# A nanobody against the colicin E5 immunity protein

Target, the bacterial colicin E5 immunity protein: MNTRVDRNKRYENFILFFELDGNSVMKLSSSAAIDVCKECTRREMYVWRIEGGIWHNPGFEARIDCIWDSCFNPKSNSNPSLEYNNRLAEEFVKEEMDSYDVFIVTIYKENLS

Starting nanobody (VHH): QVQLVESGGGLVQAGGSLRLSCAASRYTFAAQVMAWFRRAPGKEREFVAAINLFDDSTYYADSVKGRFTISRDHAKNTVSLQMNSLRPEDTAVYYCAISYSIDLTDLPAVYRYWGQGTRVTVSA

Here is the predicted structure of the unmutated complex.
Amino acid sequence: MNTRVDRNKRYENFILFFELDGNSVMKLSSSAAIDVCKECTRREMYVWRIEGGIWHNPGFEARIDCIWDSCFNPKSNSNPSLEYNNRLAEEFVKEEMDSYDVFIVTIYKENLS
Amino acid sequence: QVQLVESGGGLVQAGGSLRLSCAASRYTFAAQVMAWFRRAPGKEREFVAAINLFDDSTYYADSVKGRFTISRDHAKNTVSLQMNSLRPEDTAVYYCAISYSIDLTDLPAVYRYWGQGTRVTVSA
Repeated sequence: MNTRVDRNKRYENFILFFELDGNSVMKLSSSAAIDVCKECTRREMYVWRIEGGIWHNPGFEARIDCIWDSCFNPKSNSNPSLEYNNRLAEEFVKEEMDSYDVFIVTIYKENLS
Repeated sequence: QVQLVESGGGLVQAGGSLRLSCAASRYTFAAQVMAWFRRAPGKEREFVAAINLFDDSTYYADSVKGRFTISRDHAKNTVSLQMNSLRPEDTAVYYCAISYSIDLTDLPAVYRYWGQGTRVTVSA
């Protein structure tokens, strides 16, 4: 369990996603989620999933119709480039930010290493 | 706002063919799956076919496999459903839909945007 992330907070600062190990747990504003996607490209990390929803301040209401999943498969020989993949993730947030105001970003981690 | 517009519905005799098309009113860069569903009077929406927008792999409901073909035109960003050997039980309103998820593609609940539908009637 990641105890450094406040589960009752929507984070506006994308840097904290990396500093607090926000992977799969940190609730982000739309602007912070966009910036996480851009920073993942700089850090050579694949964004693997983004879950969008409604923020009730506090409280995350997940929306099943607002989940983006990467086509990246570590066992496949035919994968999207890291830059293309993370741009899709970024565009997903931009497309949905008028309807949904909280996002959880998951980064691919091979064997958690 | 993404809007989907279906076309190509109509009346056809059993054994005949129709081709449905679905166009997006706006570029949906992040979309992962486009699919067709149908609803017969008094029934729930039923999965018909889906196409993965990255690798063009396709999926079909058993009831239409071998008769229907989903395809897309990459240049026009449109998806089509070729329906051959039509039967009266194929009579329904056909809807196209877009999902950002590559999982659970046969569930209507995972689809973010839906068209208004196009009616297909297959007469005996």

The site combined a helical face of the target, carrying Leu88, Glu91, Phe92, Glu95 and Glu96, with a strand formed by Ile67, Trp68 and Asp69. Loops bearing Ile64, Asp65 and Cys71 flanked the strand. In the starting complex, the binder's CDR1 reached from the helix to the strand, CDR2 lay against target Cys71, and CDR3 paired with the strand's backbone while engaging target Glu96.

Residues are numbered sequentially along each chain, not by an antibody scheme. All structures and binding effects here came from computation rather than measurement.

## CDR1 against the helix and strand

The Phe29Pro/Ala30Ile/Gln32Arg mutant was predicted to bind better than the starting design. Binder Ala30 had rested only on target Phe92, whereas isoleucine also reached Leu88, Glu91 and Glu95, and its backbone hydrogen-bonded to target Trp68. Binder Arg32 kept glutamine's hydrogen bond to the backbone of target Asp69 and extended its packing from Trp68 to Asp69 and Cys71. Proline retained only target Leu88 from the broad patch that phenylalanine had covered. The gains at 30 and 32 plausibly outweighed that loss, though their shares could not be separated. This mutant became the running best.

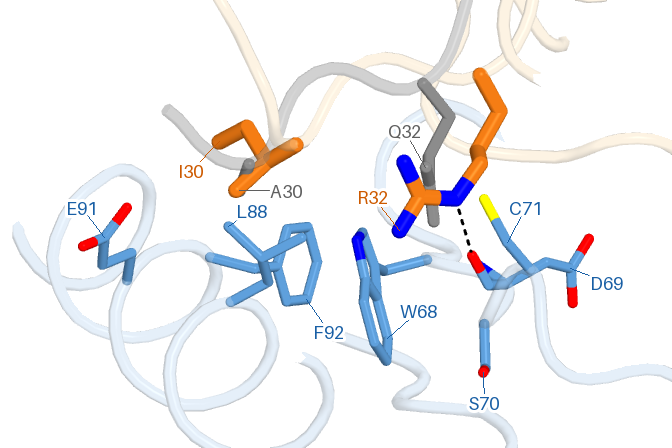
Ala30Ile and Gln32Arg near target Trp68, Asp69, Leu88 and Phe92, with old side chains gray, new ones orange and target residues blue. Each close-up shows one of several predicted models, with close polar atoms joined by dashes; some don't hold up in repeat predictions, and the text doesn't count them.

Pro29Ser/Ile102Ser was computed to be unfavorable relative to the running best. Binder Ser29 only grazed target Leu88, and binder Ser102 lost both the packing and the backbone hydrogen bond that isoleucine had made with target Asp69. Its neighbor Ser101 also stopped pairing with target Ile67. The small polar side chains probably offered too little surface, and neither was kept.

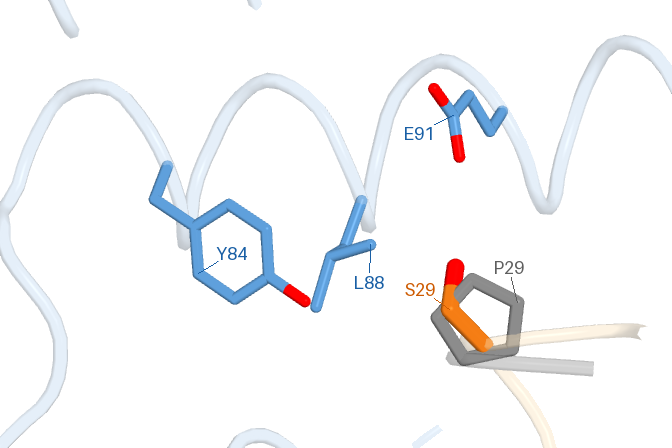
Pro29Ser beside target Tyr84, Leu88 and Glu91.

## CDR3 and CDR1 across the middle of the site

For Ala109Glu/Val110Leu, the predicted effect was negative. Both binder positions lay against target Ile64 before and after, so the larger side chains found no new partner, while binder Ser101 lost its packing against target Ile67. A carboxylate near target Asp65, or the extra bulk of leucine, may have been the cost. The running best stayed unchanged.

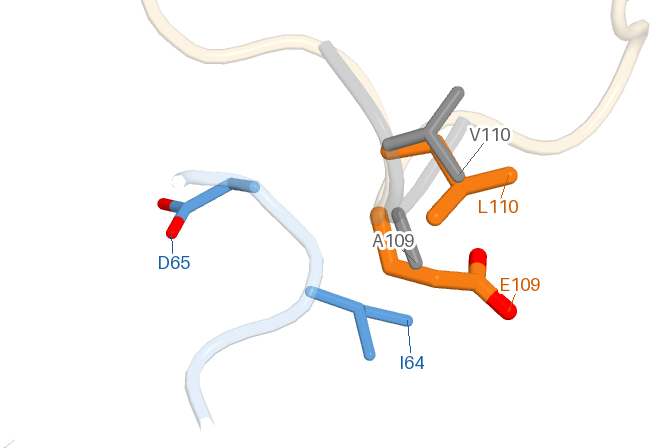
Val110Leu and Ala109Glu beside target Ile64 and Asp65.

Tyr100Val was predicted to bind far worse and was dropped. The binder's tyrosine had covered target Trp68, Phe92 and Glu96, hydrogen-bonded to Glu96, and paired its backbone with that of Asp69. The mutant could not be placed reliably on the target, so its contacts were unknown. A short, branched side chain presumably could not replace the ring's reach or its polar tip.

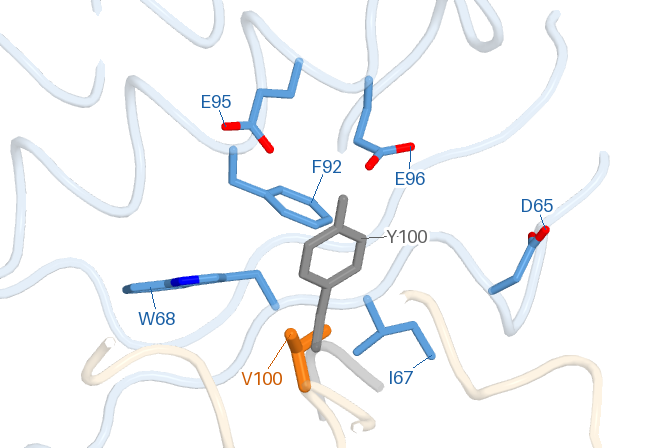
Tyr100Val among target Trp68, Phe92, Glu95 and Glu96.

Arg32Leu/Val110Tyr/Tyr113Lys was computed to be strongly unfavorable. Binder Leu32 lost arginine's hydrogen bond to the target Asp69 backbone and hardly met the strand. Binder Lys113 gave up tyrosine's hydrogen bond to target Glu96 and formed no salt bridge despite its charge, while binder Tyr110 simply stayed on target Ile64. Either lost bond could have mattered, and none of these mutations was retained.

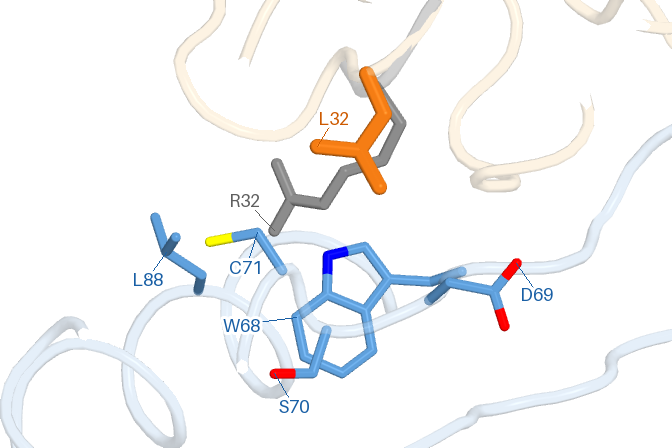
Arg32Leu near target Trp68, Asp69 and Cys71.

Arg112Phe had a large negative predicted effect and was discarded. The arginine had lain along target Asp65 and Glu96, making a salt bridge to Glu96 and a hydrogen bond to Ser99. No dependable binding geometry emerged for the mutant. Phenylalanine has neither a charge nor a side-chain donor, which probably made it a poor partner for this acidic patch.

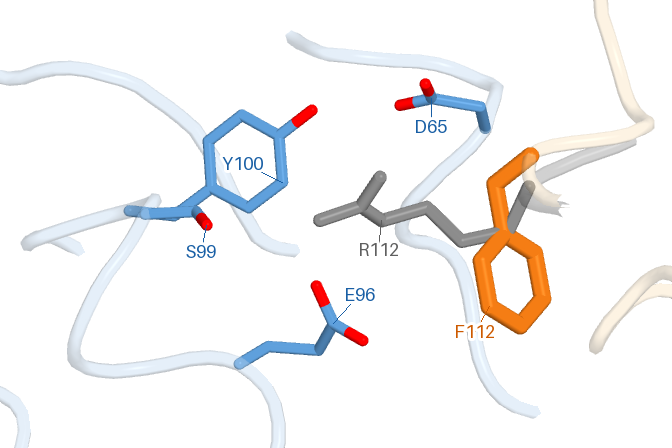
Arg112Phe, laid onto the earlier design's pose, with the target's Asp65, Glu96, Ser99 and Tyr100.

The Ile30Val/Ser101Pro/Tyr111Phe mutant was predicted to bind far worse, and its placement was uncertain. Binder Ser101 had paired with the backbone of target Ile67 and hydrogen-bonded to Asp69. Proline, lacking both an amide hydrogen and a hydroxyl, was a reasonable suspect, but valine also shortened the side chain facing the target helix. Binder Tyr111 had only brushed target Asp65. The cause remained unresolved, and the running best stood.

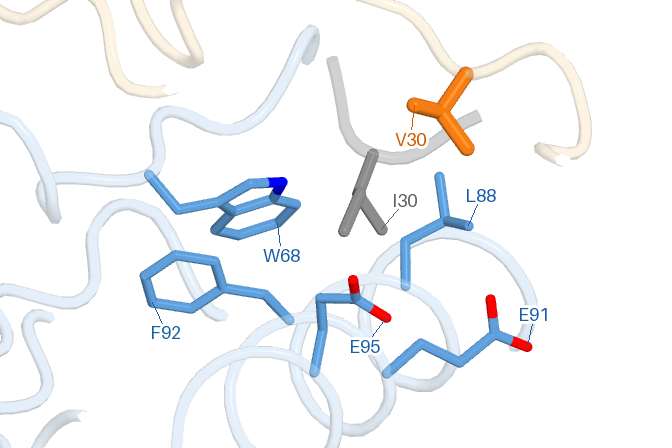
Ile30Val, laid onto the earlier design's pose, with target Trp68, Leu88, Glu91, Phe92 and Glu95.

Tyr100Arg was computed to be highly unfavorable and was not kept. Locally the arginine looked reasonable: it stayed against target Trp68 and Phe92, preserved the backbone pairing with Asp69, and formed salt bridges to Glu95 and Glu96. However, binder Gln1 and Arg26 lost their bonds to target Glu95, and binder Ile30 lost its backbone bond to target Trp68. Charge pairing apparently could not make up for the fit of the aromatic ring.

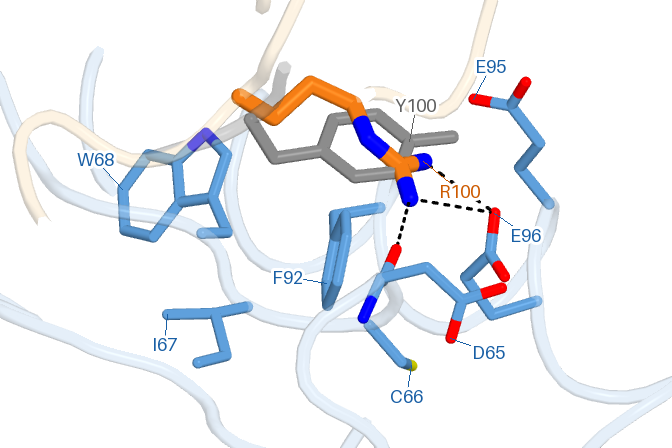
Tyr100Arg among target Asp65, Trp68, Phe92, Glu95 and Glu96.

The predicted effect of Tyr100Ala/Tyr113Phe was strongly negative, leaving the running best in place. Binder Ala100 still touched target Trp68 and Phe92 and paired with Asp69, but a methyl group covers little surface. Neither new side chain could hydrogen-bond to target Glu96 as the tyrosines had. The result fitted a need for tyrosine at binder position 100, without showing what the hydroxyl at 113 was worth alone.

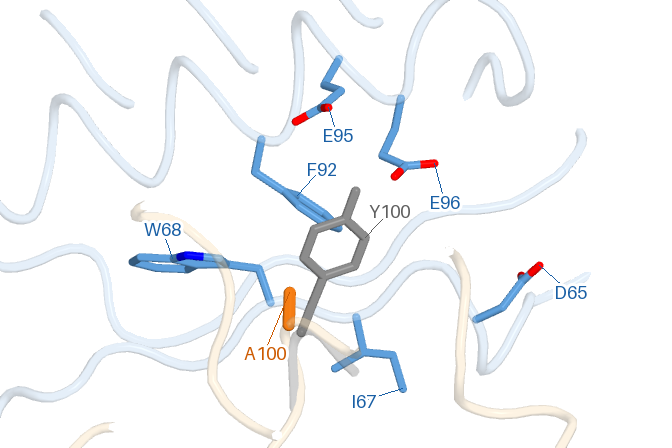
Tyr100Ala among target Trp68, Phe92 and Glu96.

## The strand and its flanking loops

Phe54Tyr/Ser101Arg was predicted to bind better and became the running best. In CDR2, binder Tyr54 stayed on target Cys71 and added a hydrogen bond to the backbone of Ser78, which phenylalanine's ring could not make. Binder Arg101 still lay against target Ile67, but it lost serine's hydrogen bonds to the strand and approached the like charge of target Arg49. The new tyrosine bond was the more obvious explanation, although neither mutation was tested alone.

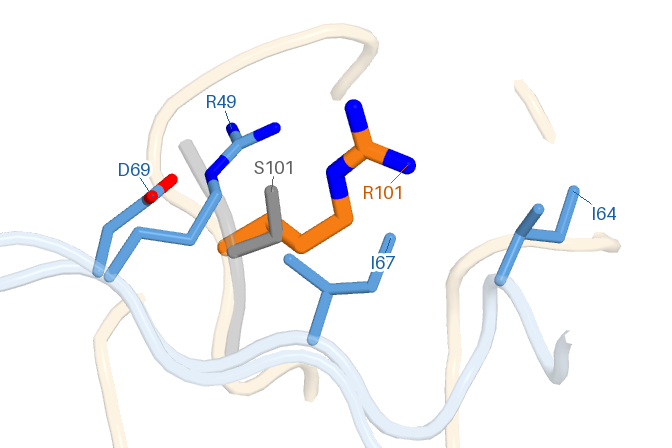
Ser101Arg beside target Arg49, Ile64, Ile67 and Asp69.

Asp103Ser/Leu104Asp/Ala109Glu was computed to be roughly neutral and was not carried forward. Binder Asp103 had formed a salt bridge with target Arg49 while sitting close to target Asp69, so serine removed an attraction and a repulsion that may have cancelled. Binder position 104 had no lasting contact in either form. Binder Glu109 loosened from target Ile64, while binder Val110 regained its earlier contact there.

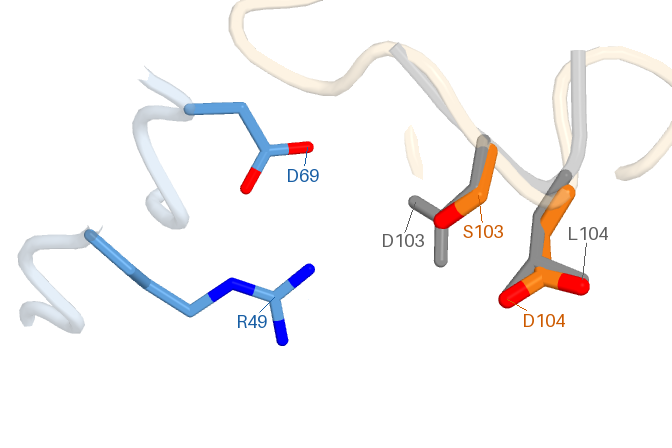
Asp103Ser and Leu104Asp with target Arg49 and Asp69.

## CDR1 and the acidic side of the helix

Arg32Leu on its own was predicted to bind far worse and was rejected. Leucine again lost the hydrogen bond to the target Asp69 backbone, along with close packing against Trp68 and Cys71. Binder Ile30 also lost its backbone bond to target Trp68. This mutation could therefore have sufficed to explain the earlier triple mutant containing it, and it suggested that binder position 32 needed both length and a polar end.

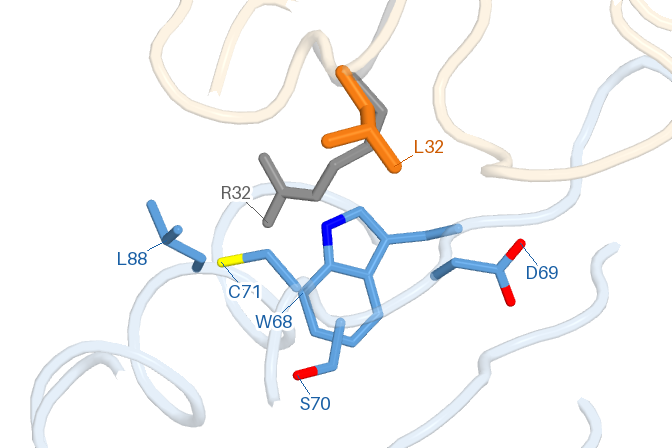
Arg32Leu beside target Trp68, Asp69, Ser70 and Cys71.

For Arg26Glu/Arg32Asp/Arg112Gln, the predicted effect was large and negative, and no trustworthy complex emerged. Binder Arg26 and Arg112 had formed salt bridges with target Glu95 and Glu96 respectively, and binder Arg32 had held the strand. Replacing these positive charges with acidic or neutral groups probably made the binder a poor electrostatic match for a surface rich in carboxylates. The arginines were retained.

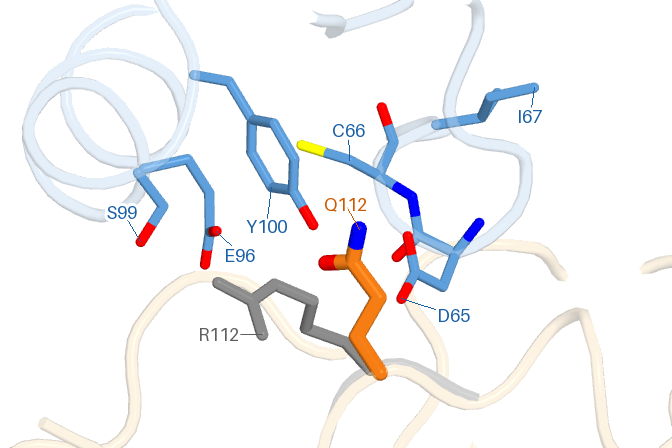
Arg112Gln, laid onto the earlier design's pose, with target Asp65, Glu96 and Ser99.

Ile30Phe was computed to be very unfavorable, so isoleucine stayed. The ring met the same target residues, Leu88, Glu91, Phe92 and Glu95, but the backbone hydrogen bond to target Trp68 disappeared. In CDR3, binder Tyr100 and Arg112 lost packing against target Glu96, and the arginine lost its bond to target Ser99. The bulkier residue may have propped the binder away from the helix.

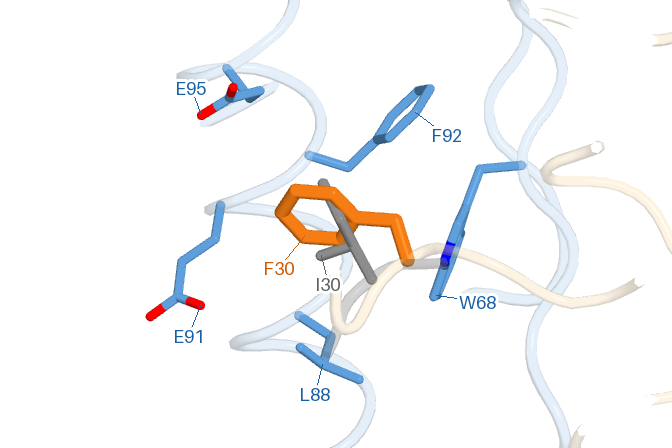
Ile30Phe against target Trp68, Leu88, Glu91, Phe92 and Glu95.

Ala31Tyr was predicted to bind better and was added to the running best. Alanine had made no consistent contact, and tyrosine only skimmed target Glu95. Meanwhile binder Arg26 lost its salt bridge to that glutamate, and binder Pro29 and Ile30 lost packing against target Leu88 and Phe92 respectively. The gain belonged to this single mutation, but the contacts did not explain it.

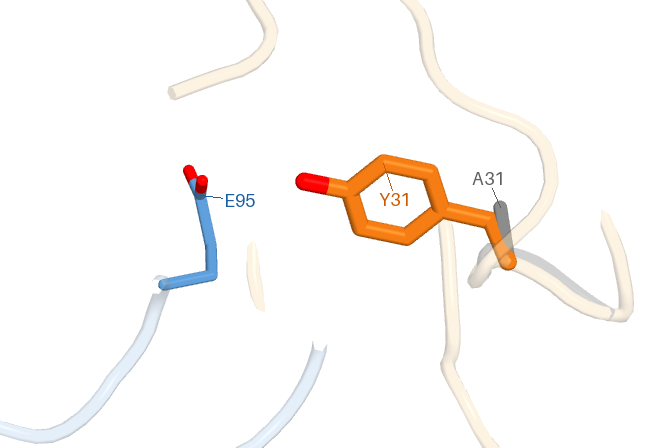
Ala31Tyr beside target Glu95.

Tyr31Arg/Arg32His/Tyr113Arg had a strongly negative predicted effect and was set aside. Binder Arg31 gained a salt bridge to target Glu95. Binder His32 kept the bond to the target Asp69 backbone and the contact with Cys71, but no longer lay against Trp68. Binder Arg113, like lysine before it, lost the hydrogen bond to target Glu96. The added positive charge apparently did not compensate for these specific losses.

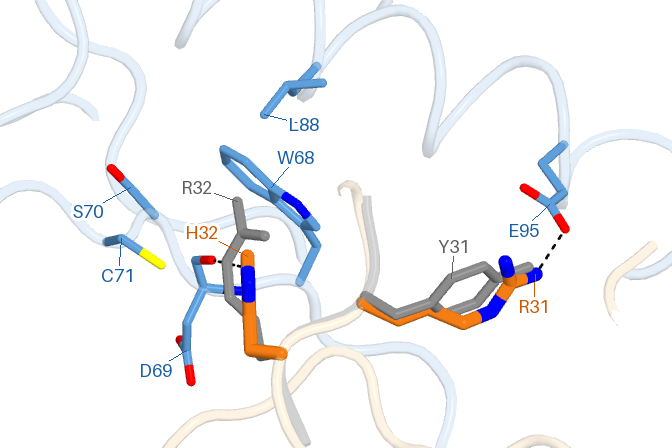
Arg32His and Tyr31Arg with target Trp68, Asp69, Cys71 and Glu95.

## CDR3 along the strand

Tyr100Lys was predicted to bind much worse than the running best and was not adopted. Lysine formed salt bridges to target Glu95 and Glu96 and still touched Phe92, but it lost Trp68 and the backbone pairing with Asp69. Binder Arg112 also lost its bond to target Ser99. As with arginine, a flexible cation seemed a poor substitute for a ring spanning the target's aromatic residues.

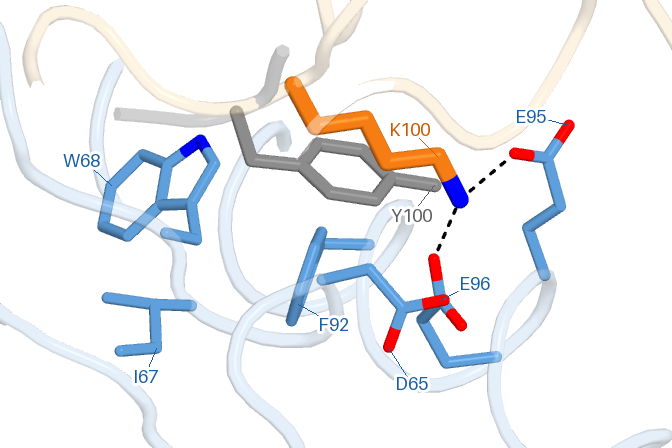
Tyr100Lys among target Trp68, Phe92, Glu95 and Glu96.

Arg101Asp/Ala109Glu was computed to be unfavorable and was dropped. Aspartate removed the like-charge approach to target Arg49, yet it found no stable partner and gave up the packing against target Ile67. Binder Glu109 only grazed target Ile64 and Asp65, and binder Tyr54 and Tyr100 lost their bonds to the backbones of target Ser78 and Asp69. Since Ala109Glu had also appeared in a neutral mutant, the short acid near target Asp69 was the likelier cause, though it was not isolated.

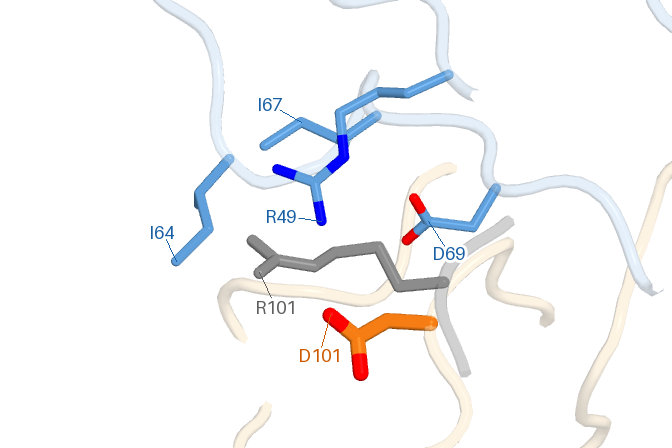
Arg101Asp beside target Arg49, Ile64, Ile67 and Asp69.

Arg101Phe/Asp103Ser/Thr105Val was predicted to bind about as well as the running best, which it did not replace. Binder Phe101 lay on target Ile67 and Asp69 and restored the backbone pairing with Ile67. Binder Ser103 again shed both the salt bridge to target Arg49 and the repulsion from Asp69, while binder position 105 remained without a regular partner. Binder Ala109 lost target Ile64, so gains and losses may have balanced.

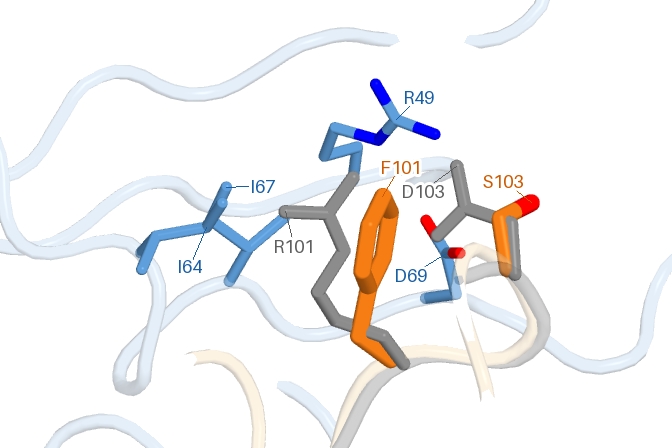
Arg101Phe and Asp103Ser with target Arg49, Ile67 and Asp69.

## The interface as a whole

The best design overall carried Phe29Pro/Ala30Ile/Ala31Tyr/Gln32Arg/Phe54Tyr/Ser101Arg. It was predicted to bind far better than the starting nanobody, and its interface was modelled with confidence.

Final sequence: QVQLVESGGGLVQAGGSLRLSCAASRYTPIYRVMAWFRRAPGKEREFVAAINLYDDSTYYADSVKGRFTISRDHAKNTVSLQMNSLRPEDTAVYYCAISYRIDLTDLPAVYRYWGQGTRVTVSA

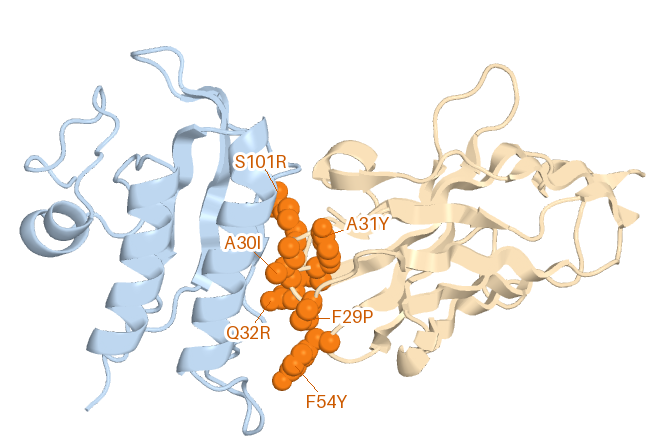
The whole final complex, with the target pale blue, the binder pale orange and side chains that differ from the start as orange spheres.

The predictions favored a binder that held the target's Trp68–Asp69 strand and acidic helix together, chiefly through binder positions 30, 32, 100 and 112. At 100 they favored tyrosine, with its ring on target Trp68 and Phe92 and a hydrogen bond to Glu96. They favored arginine at 112 for target Glu96 and Ser99, and arginine at 32 to lie on target Trp68 and bond to the Asp69 backbone. At 30 they favored a medium-sized aliphatic residue, isoleucine, against the helix.

Around this core, the favored binder had tyrosines at 54 and 113 that hydrogen-bonded to the target, although neither was tested alone, and a tyrosine at 31 whose benefit was unexplained. Binder position 101 accommodated arginine or phenylalanine against target Ile67, and positions 103 to 105 appeared tolerant in the combinations tried.

The predictions argued against small or cationic residues at binder position 100, phenylalanine at 30, and hydrophobic replacements for the arginines at 32 and 112. From combined mutations only, they also disfavored acids at 26, 32 and 101, proline at 101, and cations at 113. Although the site was acidic, new salt bridges did not rescue predicted binding when they came at the expense of packing against target Trp68 or of hydrogen bonds to the strand.